Student: The target is a rhodanese-like domain-containing protein from Butyricicoccus: MQIYRKTTQQMMADTRDKLILDLRKNREFRLGTIPGAVHIYWEDLQNQMQELPKDKPIYMMCYTGETSDEFAQWMQEHGWEAYSIEDGYRGFYRWQITQE

The starting binder is a nanobody: QVQLVESGGGLVQAGGSLRLSCAASGRTISTYAVGWFRQAQGKEREFVATISGSGGSTYYTNSVKGRFTISRDDATNTVYLQMNSLKPEDTAIYYCAASPRKESERPEEERVYLYWGQGTQVTVSS

In silico complex, binder last:
Amino acid sequence: MQIYRKTTQQMMADTRDKLILDLRKNREFRLGTIPGAVHIYWEDLQNQMQELPKDKPIYMMCYTGETSDEFAQWMQEHGWEAYSIEDGYRGFYRWQITQE
Amino acid sequence: QVQLVESGGGLVQAGGSLRLSCAASGRTISTYAVGWFRQAQGKEREFVATISGSGGSTYYTNSVKGRFTISRDDATNTVYLQMNSLKPEDTAIYYCAASPRKESERPEEERVYLYWGQGTQVTVSS
Repeated sequence: MQIYRKTTQQMMADTRDKLILDLRKNREFRLGTIPGAVHIYWEDLQNQMQELPKDKPIYMMCYTGETSDEFAQWMQEHGWEAYSIEDGYRGFYRWQITQE
Repeated sequence: QVQLVESGGGLVQAGGSLRLSCAASGRTISTYAVGWFRQAQGKEREFVATISGSGGSTYYTNSVKGRFTISRDDATNTVYLQMNSLKPEDTAIYYCAASPRKESERPEEERVYLYWGQGTQVTVSS
């Protein structure tokens, strides 16, 4: 397992105050997201990067995890505690249906 | 991590040609969109050209269309900018940049490029 990837279950088990980013398009975000997530479309993330906290974990979700993997790696190299959510929204949805 | 290194810059007379290279290391960039940007002294950095990941759609700023050609060689993990019919106003530091995606909705905007090289100087004398 890469140090920048976490499953949905691992993220939910992380009880620290954390930031969750949804990097998908606005329409996808409005149709359903991880509770508490903040929407920042991936094309806009770099412009907002310096506003993101370095003192708490940041979990990033996209549709499949591929884009968030790139950002998580880059952010860890630049001083953030950043994670990509494995399988993106699909992974969250699978986890969510097992909780109901 | 991805490292990008530009080369091929230099001094050239107006009307001449240069070929810039952007060599990537650390990871294969065949699925990354790669762009060239330039910054003249005292000006904001501006978009020049981009090529999408494998399959290679290209897009150019208007002032270089017909003179510049962007291409990629995935076997050598390198992107090229062929610059013909150079003008003094092409004088700038040229930067190679890579996006974490093979395509974007706004390929001309710096914000979609996550990895950047250090730049190579191109000087076109009149």

Tutor: All the structures and binding changes we discuss are computed predictions, not laboratory measurements.

Student: Numbering sequentially along each chain, the first candidate changes serine 99 to asparagine in the binder's CDR3 loop. Ser99 only grazes the target's Trp42. Would you expect this to loosen the binder's hold?

Tutor: Yes, the predicted hold is far looser, so the starting sequence remains our working design. Asn99 still only grazes Trp42, but the binder's Pro100 loses its packing against target Trp42 and Phe71, and its Arg111 loses a backbone hydrogen bond to target Gln46. The larger side chain may nudge the loop out of place.

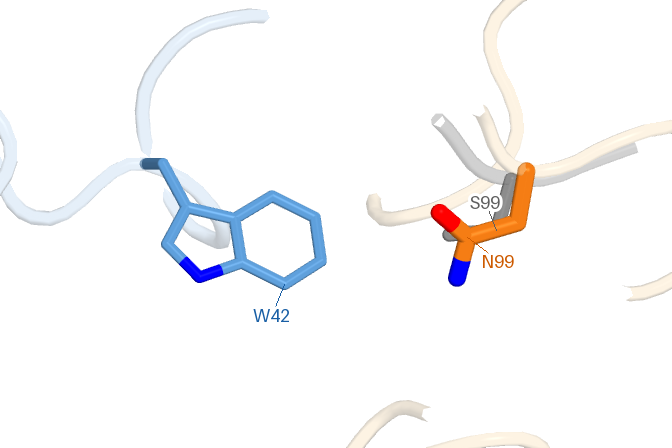
Serine 99 to asparagine near target Trp42, with the old side chain in gray, the new one in orange and the target in blue. In every panel, a dashed line is a polar contact in that particular model; a bond that most other predictions lack is treated as absent in the text.

Student: Arg101 in CDR3 rests against target Trp42 and Thr67 and hydrogen-bonds to the latter. After changing arginine 101 to valine, how well does the nanobody bind?

Tutor: Less well, the prediction says. Valine touches both residues but cannot make that hydrogen bond. The binder's Pro100 and Arg111 also lose the same contacts as in the previous candidate, so the cost may lie in how the loop sits.

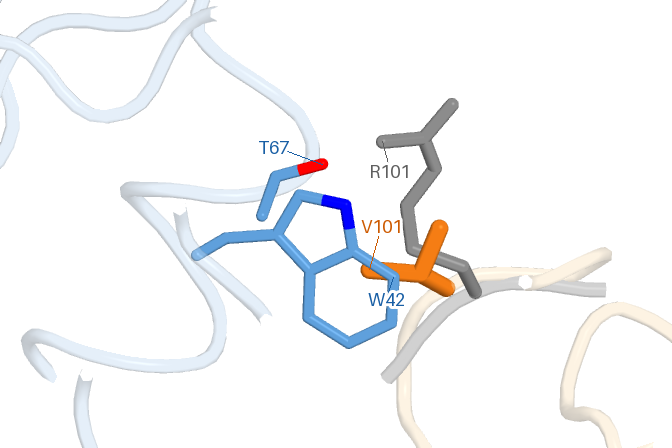
Arginine 101 to valine, with target Trp42 and Thr67.

Student: Leu114 in CDR3 lies against target Gln46, Phe71 and Trp74. Does leucine 114 to isoleucine make a stronger binder than the working design, or a weaker one?

Tutor: A weaker one, as modelled. Isoleucine keeps Phe71 and Trp74 and adds a backbone hydrogen bond to Trp74, but Gln46 loses both this packing and its bond to binder Arg111. Branching closer to the backbone seems to suit the site less well.

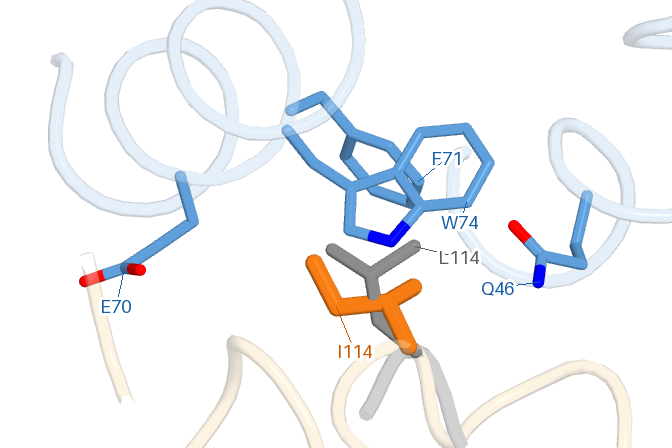
Leucine 114 to isoleucine, among target Gln46, Glu70, Phe71 and Trp74.

Student: Back at binder Ser99, with its faint contact to target Trp42, what does serine 99 to tryptophan do to the interaction?

Tutor: It is predicted to loosen it greatly. Trp99 packs against target Trp42, Thr67 and Phe71, while binder Pro100 loses Trp42 and Phe71. Both replacements for Ser99 disturb that proline, which suggests position 99 needs to stay small.

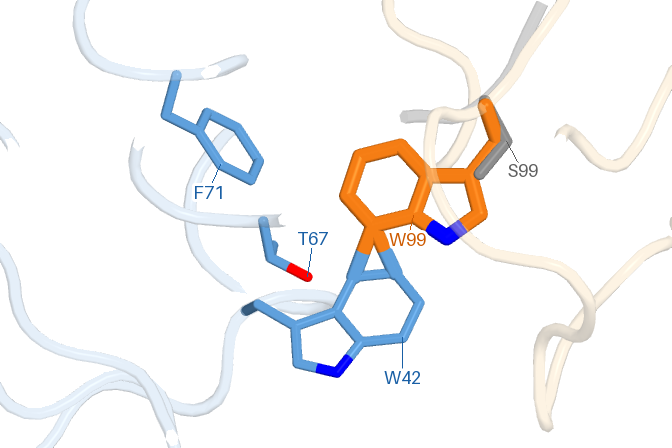
Serine 99 to tryptophan, with target Trp42, Thr67 and Phe71.

Student: In CDR1, Tyr32 touches and hydrogen-bonds to target Glu70. Does binding go down with tyrosine 32 to arginine?

Tutor: No, predicted binding stays about level, and the working design keeps tyrosine. Arginine forms a salt bridge with Glu70, plausibly a fair exchange for the tyrosine's contacts.

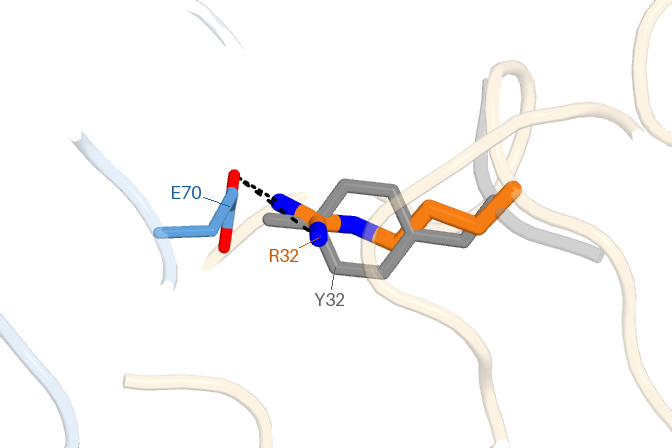
Tyrosine 32 to arginine, beside target Glu70.

Student: Is binding lost with leucine 114 to valine, where the binder meets target Gln46, Phe71 and Trp74?

Tutor: Yes, computed binding declines steeply. No reliable bound arrangement emerges, so there are no new contacts to read. Valine branches like isoleucine and is shorter, so it may fill the space even less well.

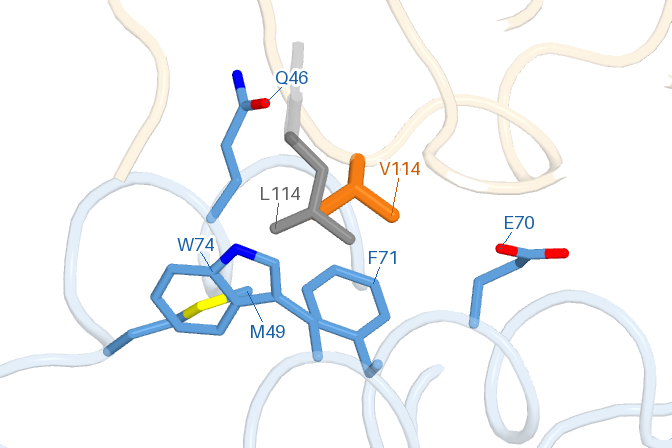
Leucine 114 to valine, with target Gln46, Met49, Glu70, Phe71 and Trp74.

Student: Tyr113 in CDR3 makes a backbone hydrogen bond to target Gln46. Would you expect tyrosine 113 to glutamate to loosen the hold?

Tutor: Yes, the modelled hold is much looser. The binder sits differently, with Glu113 just brushing target Arg94. An added negative charge may be unwelcome near the acidic original site, but a backbone bond alone doesn't explain why the side chain matters.

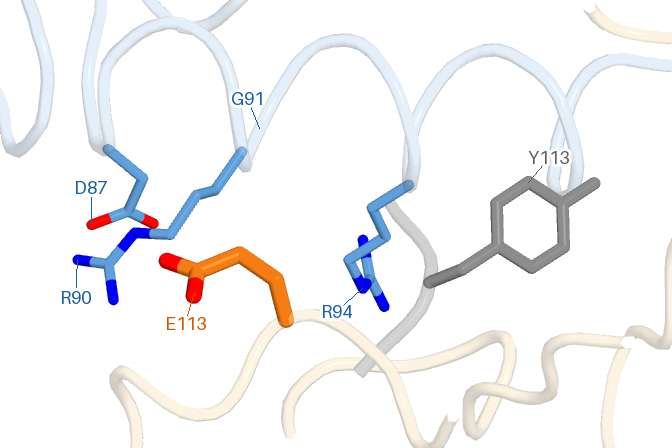
Tyrosine 113 to glutamate, with the old binder laid onto the new pose near target Asp87, Arg90, Gly91 and Arg94.

Student: Binder Arg101 contacts target Trp42 and Thr67, with a hydrogen bond to Thr67. How well does the nanobody bind after arginine 101 to serine?

Tutor: Better, by prediction, and this becomes the working design. Ser101 touches only Trp42, while binder Pro100 keeps its contacts and adds Thr67. Binder Ser104 gains a hydrogen bond to target Glu43, but that also appears with valine at 101. The likelier explanation is that a small residue lets the proline settle where branched valine does not.

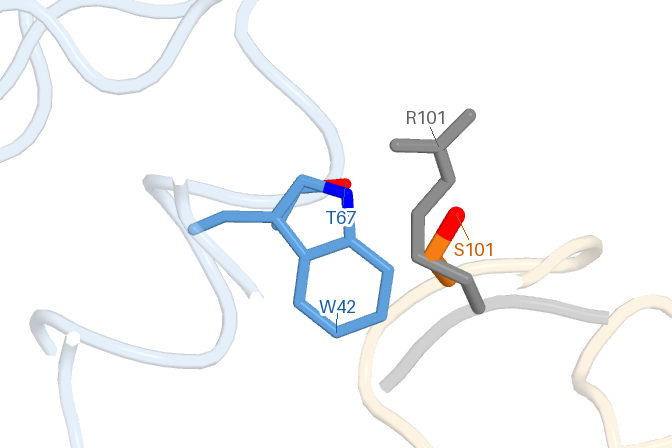
Arginine 101 to serine, with target Trp42 and Thr67.

Student: The next substitution is tyrosine 113 to glycine, at the binder's backbone bond to target Gln46. Is that a stronger binder or a weaker one?

Tutor: A far weaker one is predicted, with no dependable placement on the target. Glycine can still make backbone bonds, so perhaps its flexibility, or the missing ring, unsettles the loop.

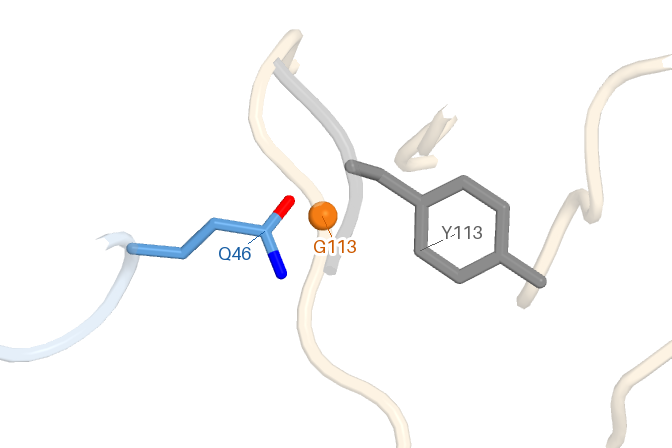
Tyrosine 113 to glycine, beside target Gln46.

Student: Pro100 in CDR3 now nestles against target Trp42, Thr67, Glu70 and Phe71. What does proline 100 to methionine do to the interaction?

Tutor: It loosens the computed interaction severely, leaving no trustworthy structure of the complex. Proline's compact ring probably both fits this partly aromatic patch and stiffens the loop, which a long, flexible methionine would not do.

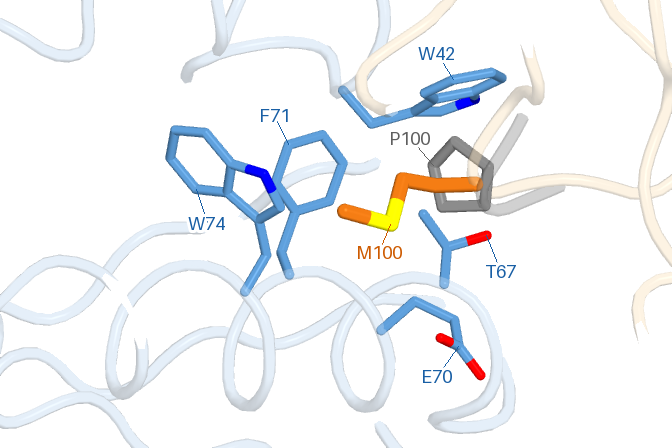
Proline 100 to methionine, among target Trp42, Thr67, Glu70, Phe71 and Trp74.

Student: Tyr115 in CDR3 hydrogen-bonds to target Glu70 and leans on target Trp74. Does binding go down after tyrosine 115 to alanine?

Tutor: Yes, it is expected to go down. Ala115 makes no lasting contact with the target, presumably because a methyl group replaces neither the hydroxyl's bond nor the ring's packing.

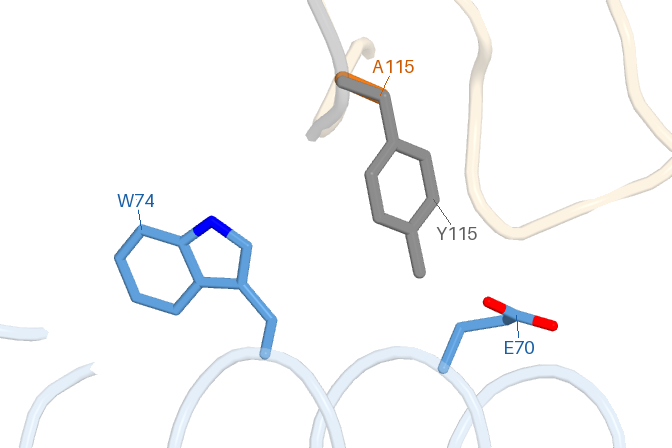
Tyrosine 115 to alanine, with target Glu70 and Trp74.

Student: Returning to binder Tyr113 and its backbone bond to target Gln46, is binding lost with tyrosine 113 to arginine?

Tutor: Yes, predicted binding falls sharply, and the binder's position becomes uncertain. A negative side chain, a positive one and none at all fare badly, so charge alone is an unlikely cause. Tyrosine may support the loop's shape, though its target contacts don't show that.

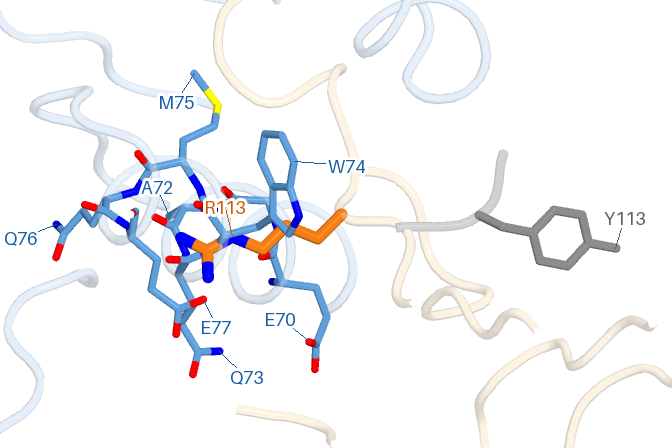
Tyrosine 113 to arginine, laid onto the earlier design's pose, with target residues Glu70 through Glu77.

Student: Ser104 in CDR3 touches target Trp42 and hydrogen-bonds to target Glu43. Would you expect serine 104 to alanine to loosen the hold?

Tutor: No, the modelled hold tightens, and Ala104 joins Ser101 in the working design. Alanine keeps the Trp42 contact and gives up the hydrogen bond, while binder Arg106 gains a backbone bond to Glu43. That exchange may help, and a methyl group may suit the indole ring better than a hydroxyl does.

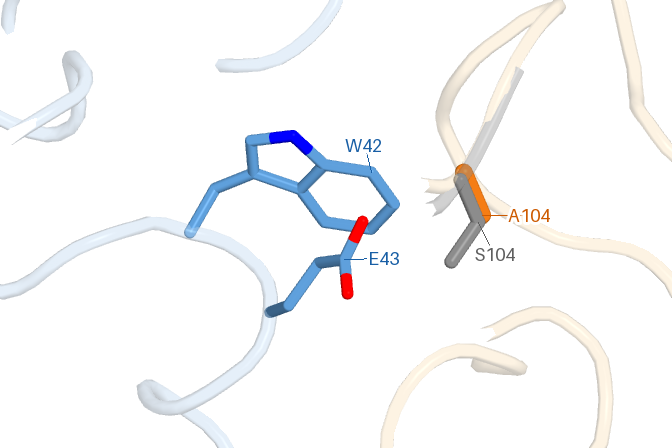
Serine 104 to alanine, with target Trp42 and Glu43.

Student: Val112 in CDR3 also sits against target Trp42 and Glu43. After valine 112 to lysine, how well does the nanobody bind?

Tutor: Far less well, according to the prediction, which finds no convincing bound position. Lysine might in principle pair with Glu43, but a compact, nonpolar contact beside Trp42 seems to matter more.

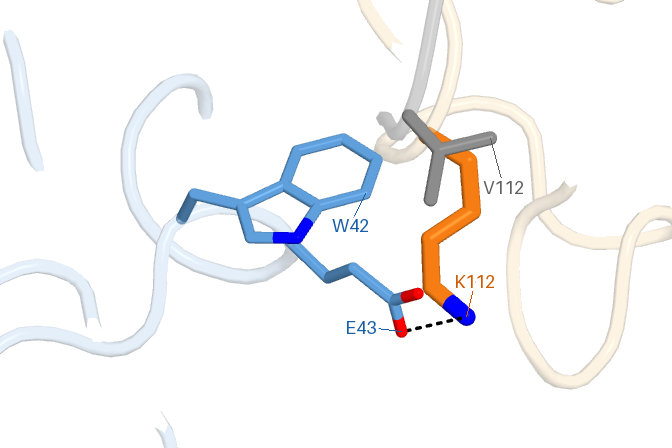
Valine 112 to lysine, with target Trp42 and Glu43.

Student: Take proline 100 to histidine, where the binder meets target Trp42, Thr67, Glu70 and Phe71. Is that candidate stronger or weaker than the working design?

Tutor: Much weaker in the prediction, and its placement is unreliable. As with methionine, a larger side chain apparently cannot stand in for proline's shape and backbone constraint.

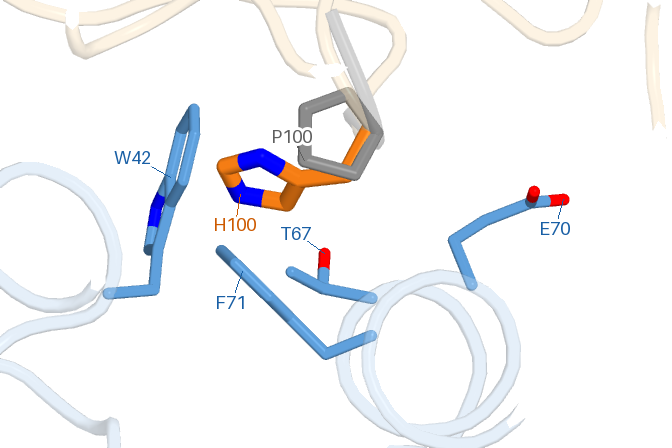
Proline 100 to histidine, laid onto the earlier design's pose, with target Trp42, Thr67, Glu70 and Phe71.

Student: Binder Leu114 contacts target Gln46, Phe71 and Trp74. What does leucine 114 to glutamine do to the interaction?

Tutor: It greatly loosens the predicted interaction, and no clear binding mode remains. A polar amide is probably a poor partner for the two aromatic rings.

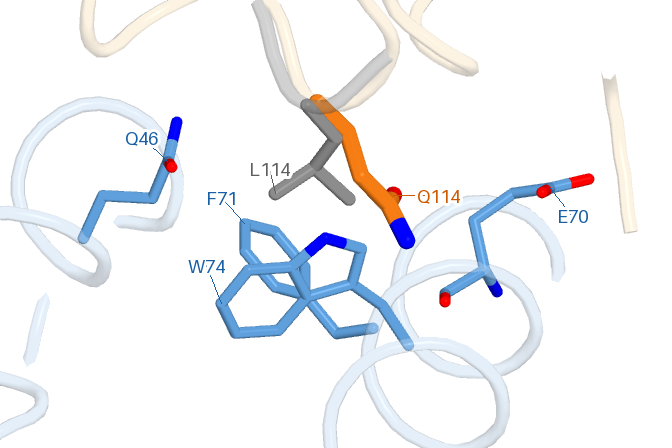
Leucine 114 to glutamine, laid onto the earlier design's pose, with target Gln46, Glu70, Phe71 and Trp74.

Student: Arg111 in CDR3 touches the target's Glu43 and Asn47, forms a salt bridge with its Asp44 and makes a backbone bond to its Gln46. Does binding go down with arginine 111 to glutamine?

Tutor: No, computed binding goes up, and the substitution is kept. Gln111 loses the salt bridge but retains the Gln46 bond and Asn47 contact, and it hydrogen-bonds to the backbone of Glu43. The shorter amide may fit more neatly, while binder Arg106 still pairs with Asp44.

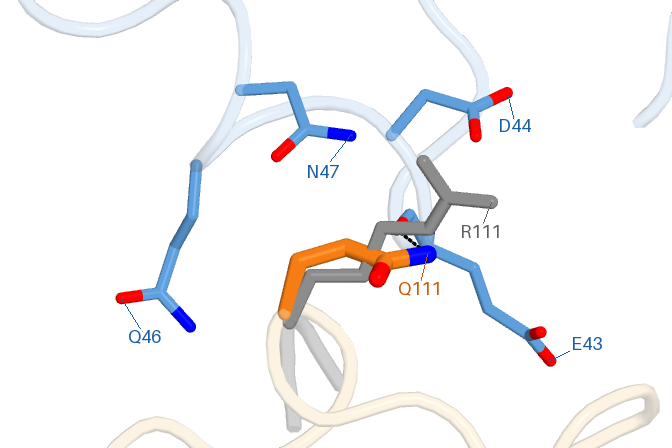
Arginine 111 to glutamine, with target Glu43, Asp44, Gln46 and Asn47.

Student: Which design comes out best overall?

Tutor: The one combining arginine 101 to serine, serine 104 to alanine and arginine 111 to glutamine. It is predicted to bind far better than the start, with a confidently modelled interface. Its sequence is: QVQLVESGGGLVQAGGSLRLSCAASGRTISTYAVGWFRQAQGKEREFVATISGSGGSTYYTNSVKGRFTISRDDATNTVYLQMNSLKPEDTAIYYCAASPSKEAERPEEEQVYLYWGQGTQVTVSS

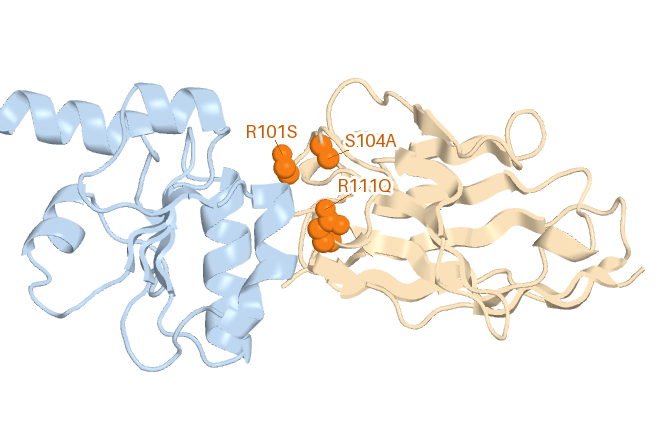
The final complex, with the target in pale blue, the binder in pale orange and the side chains that differ from the start as orange spheres.

Student: So what does this target want from a binder?

Tutor: The predictions favor a CDR3 that fits closely against the target's helical residues Trp42, Phe71 and Trp74. On the binder, that means a rigid proline at 100, a compact nonpolar valine at 112 and leucine at 114, where even close relatives do worse. They favor small residues nearby, namely serine at 99 and 101 and alanine at 104, and tyrosine at 113, for reasons the contacts leave open.

Around that core, they favor polar partners for the target's acidic residues. Binder Arg27, Tyr32 and Tyr115 meet target Glu70, with arginine about as good at 32. Binder Arg106 pairs with target Glu43 and Asp44, and binder Glu105 with target Lys25, though no candidate tests positions 27, 105 or 106. At 111, neutral glutamine is preferred to arginine.

They argue against adding bulk at 99 or 100, putting charged or polar side chains in place of Val112 or Leu114, and removing the rings at 113 or 115. An extra contact appears to be worth little if it unseats the rest of the loop.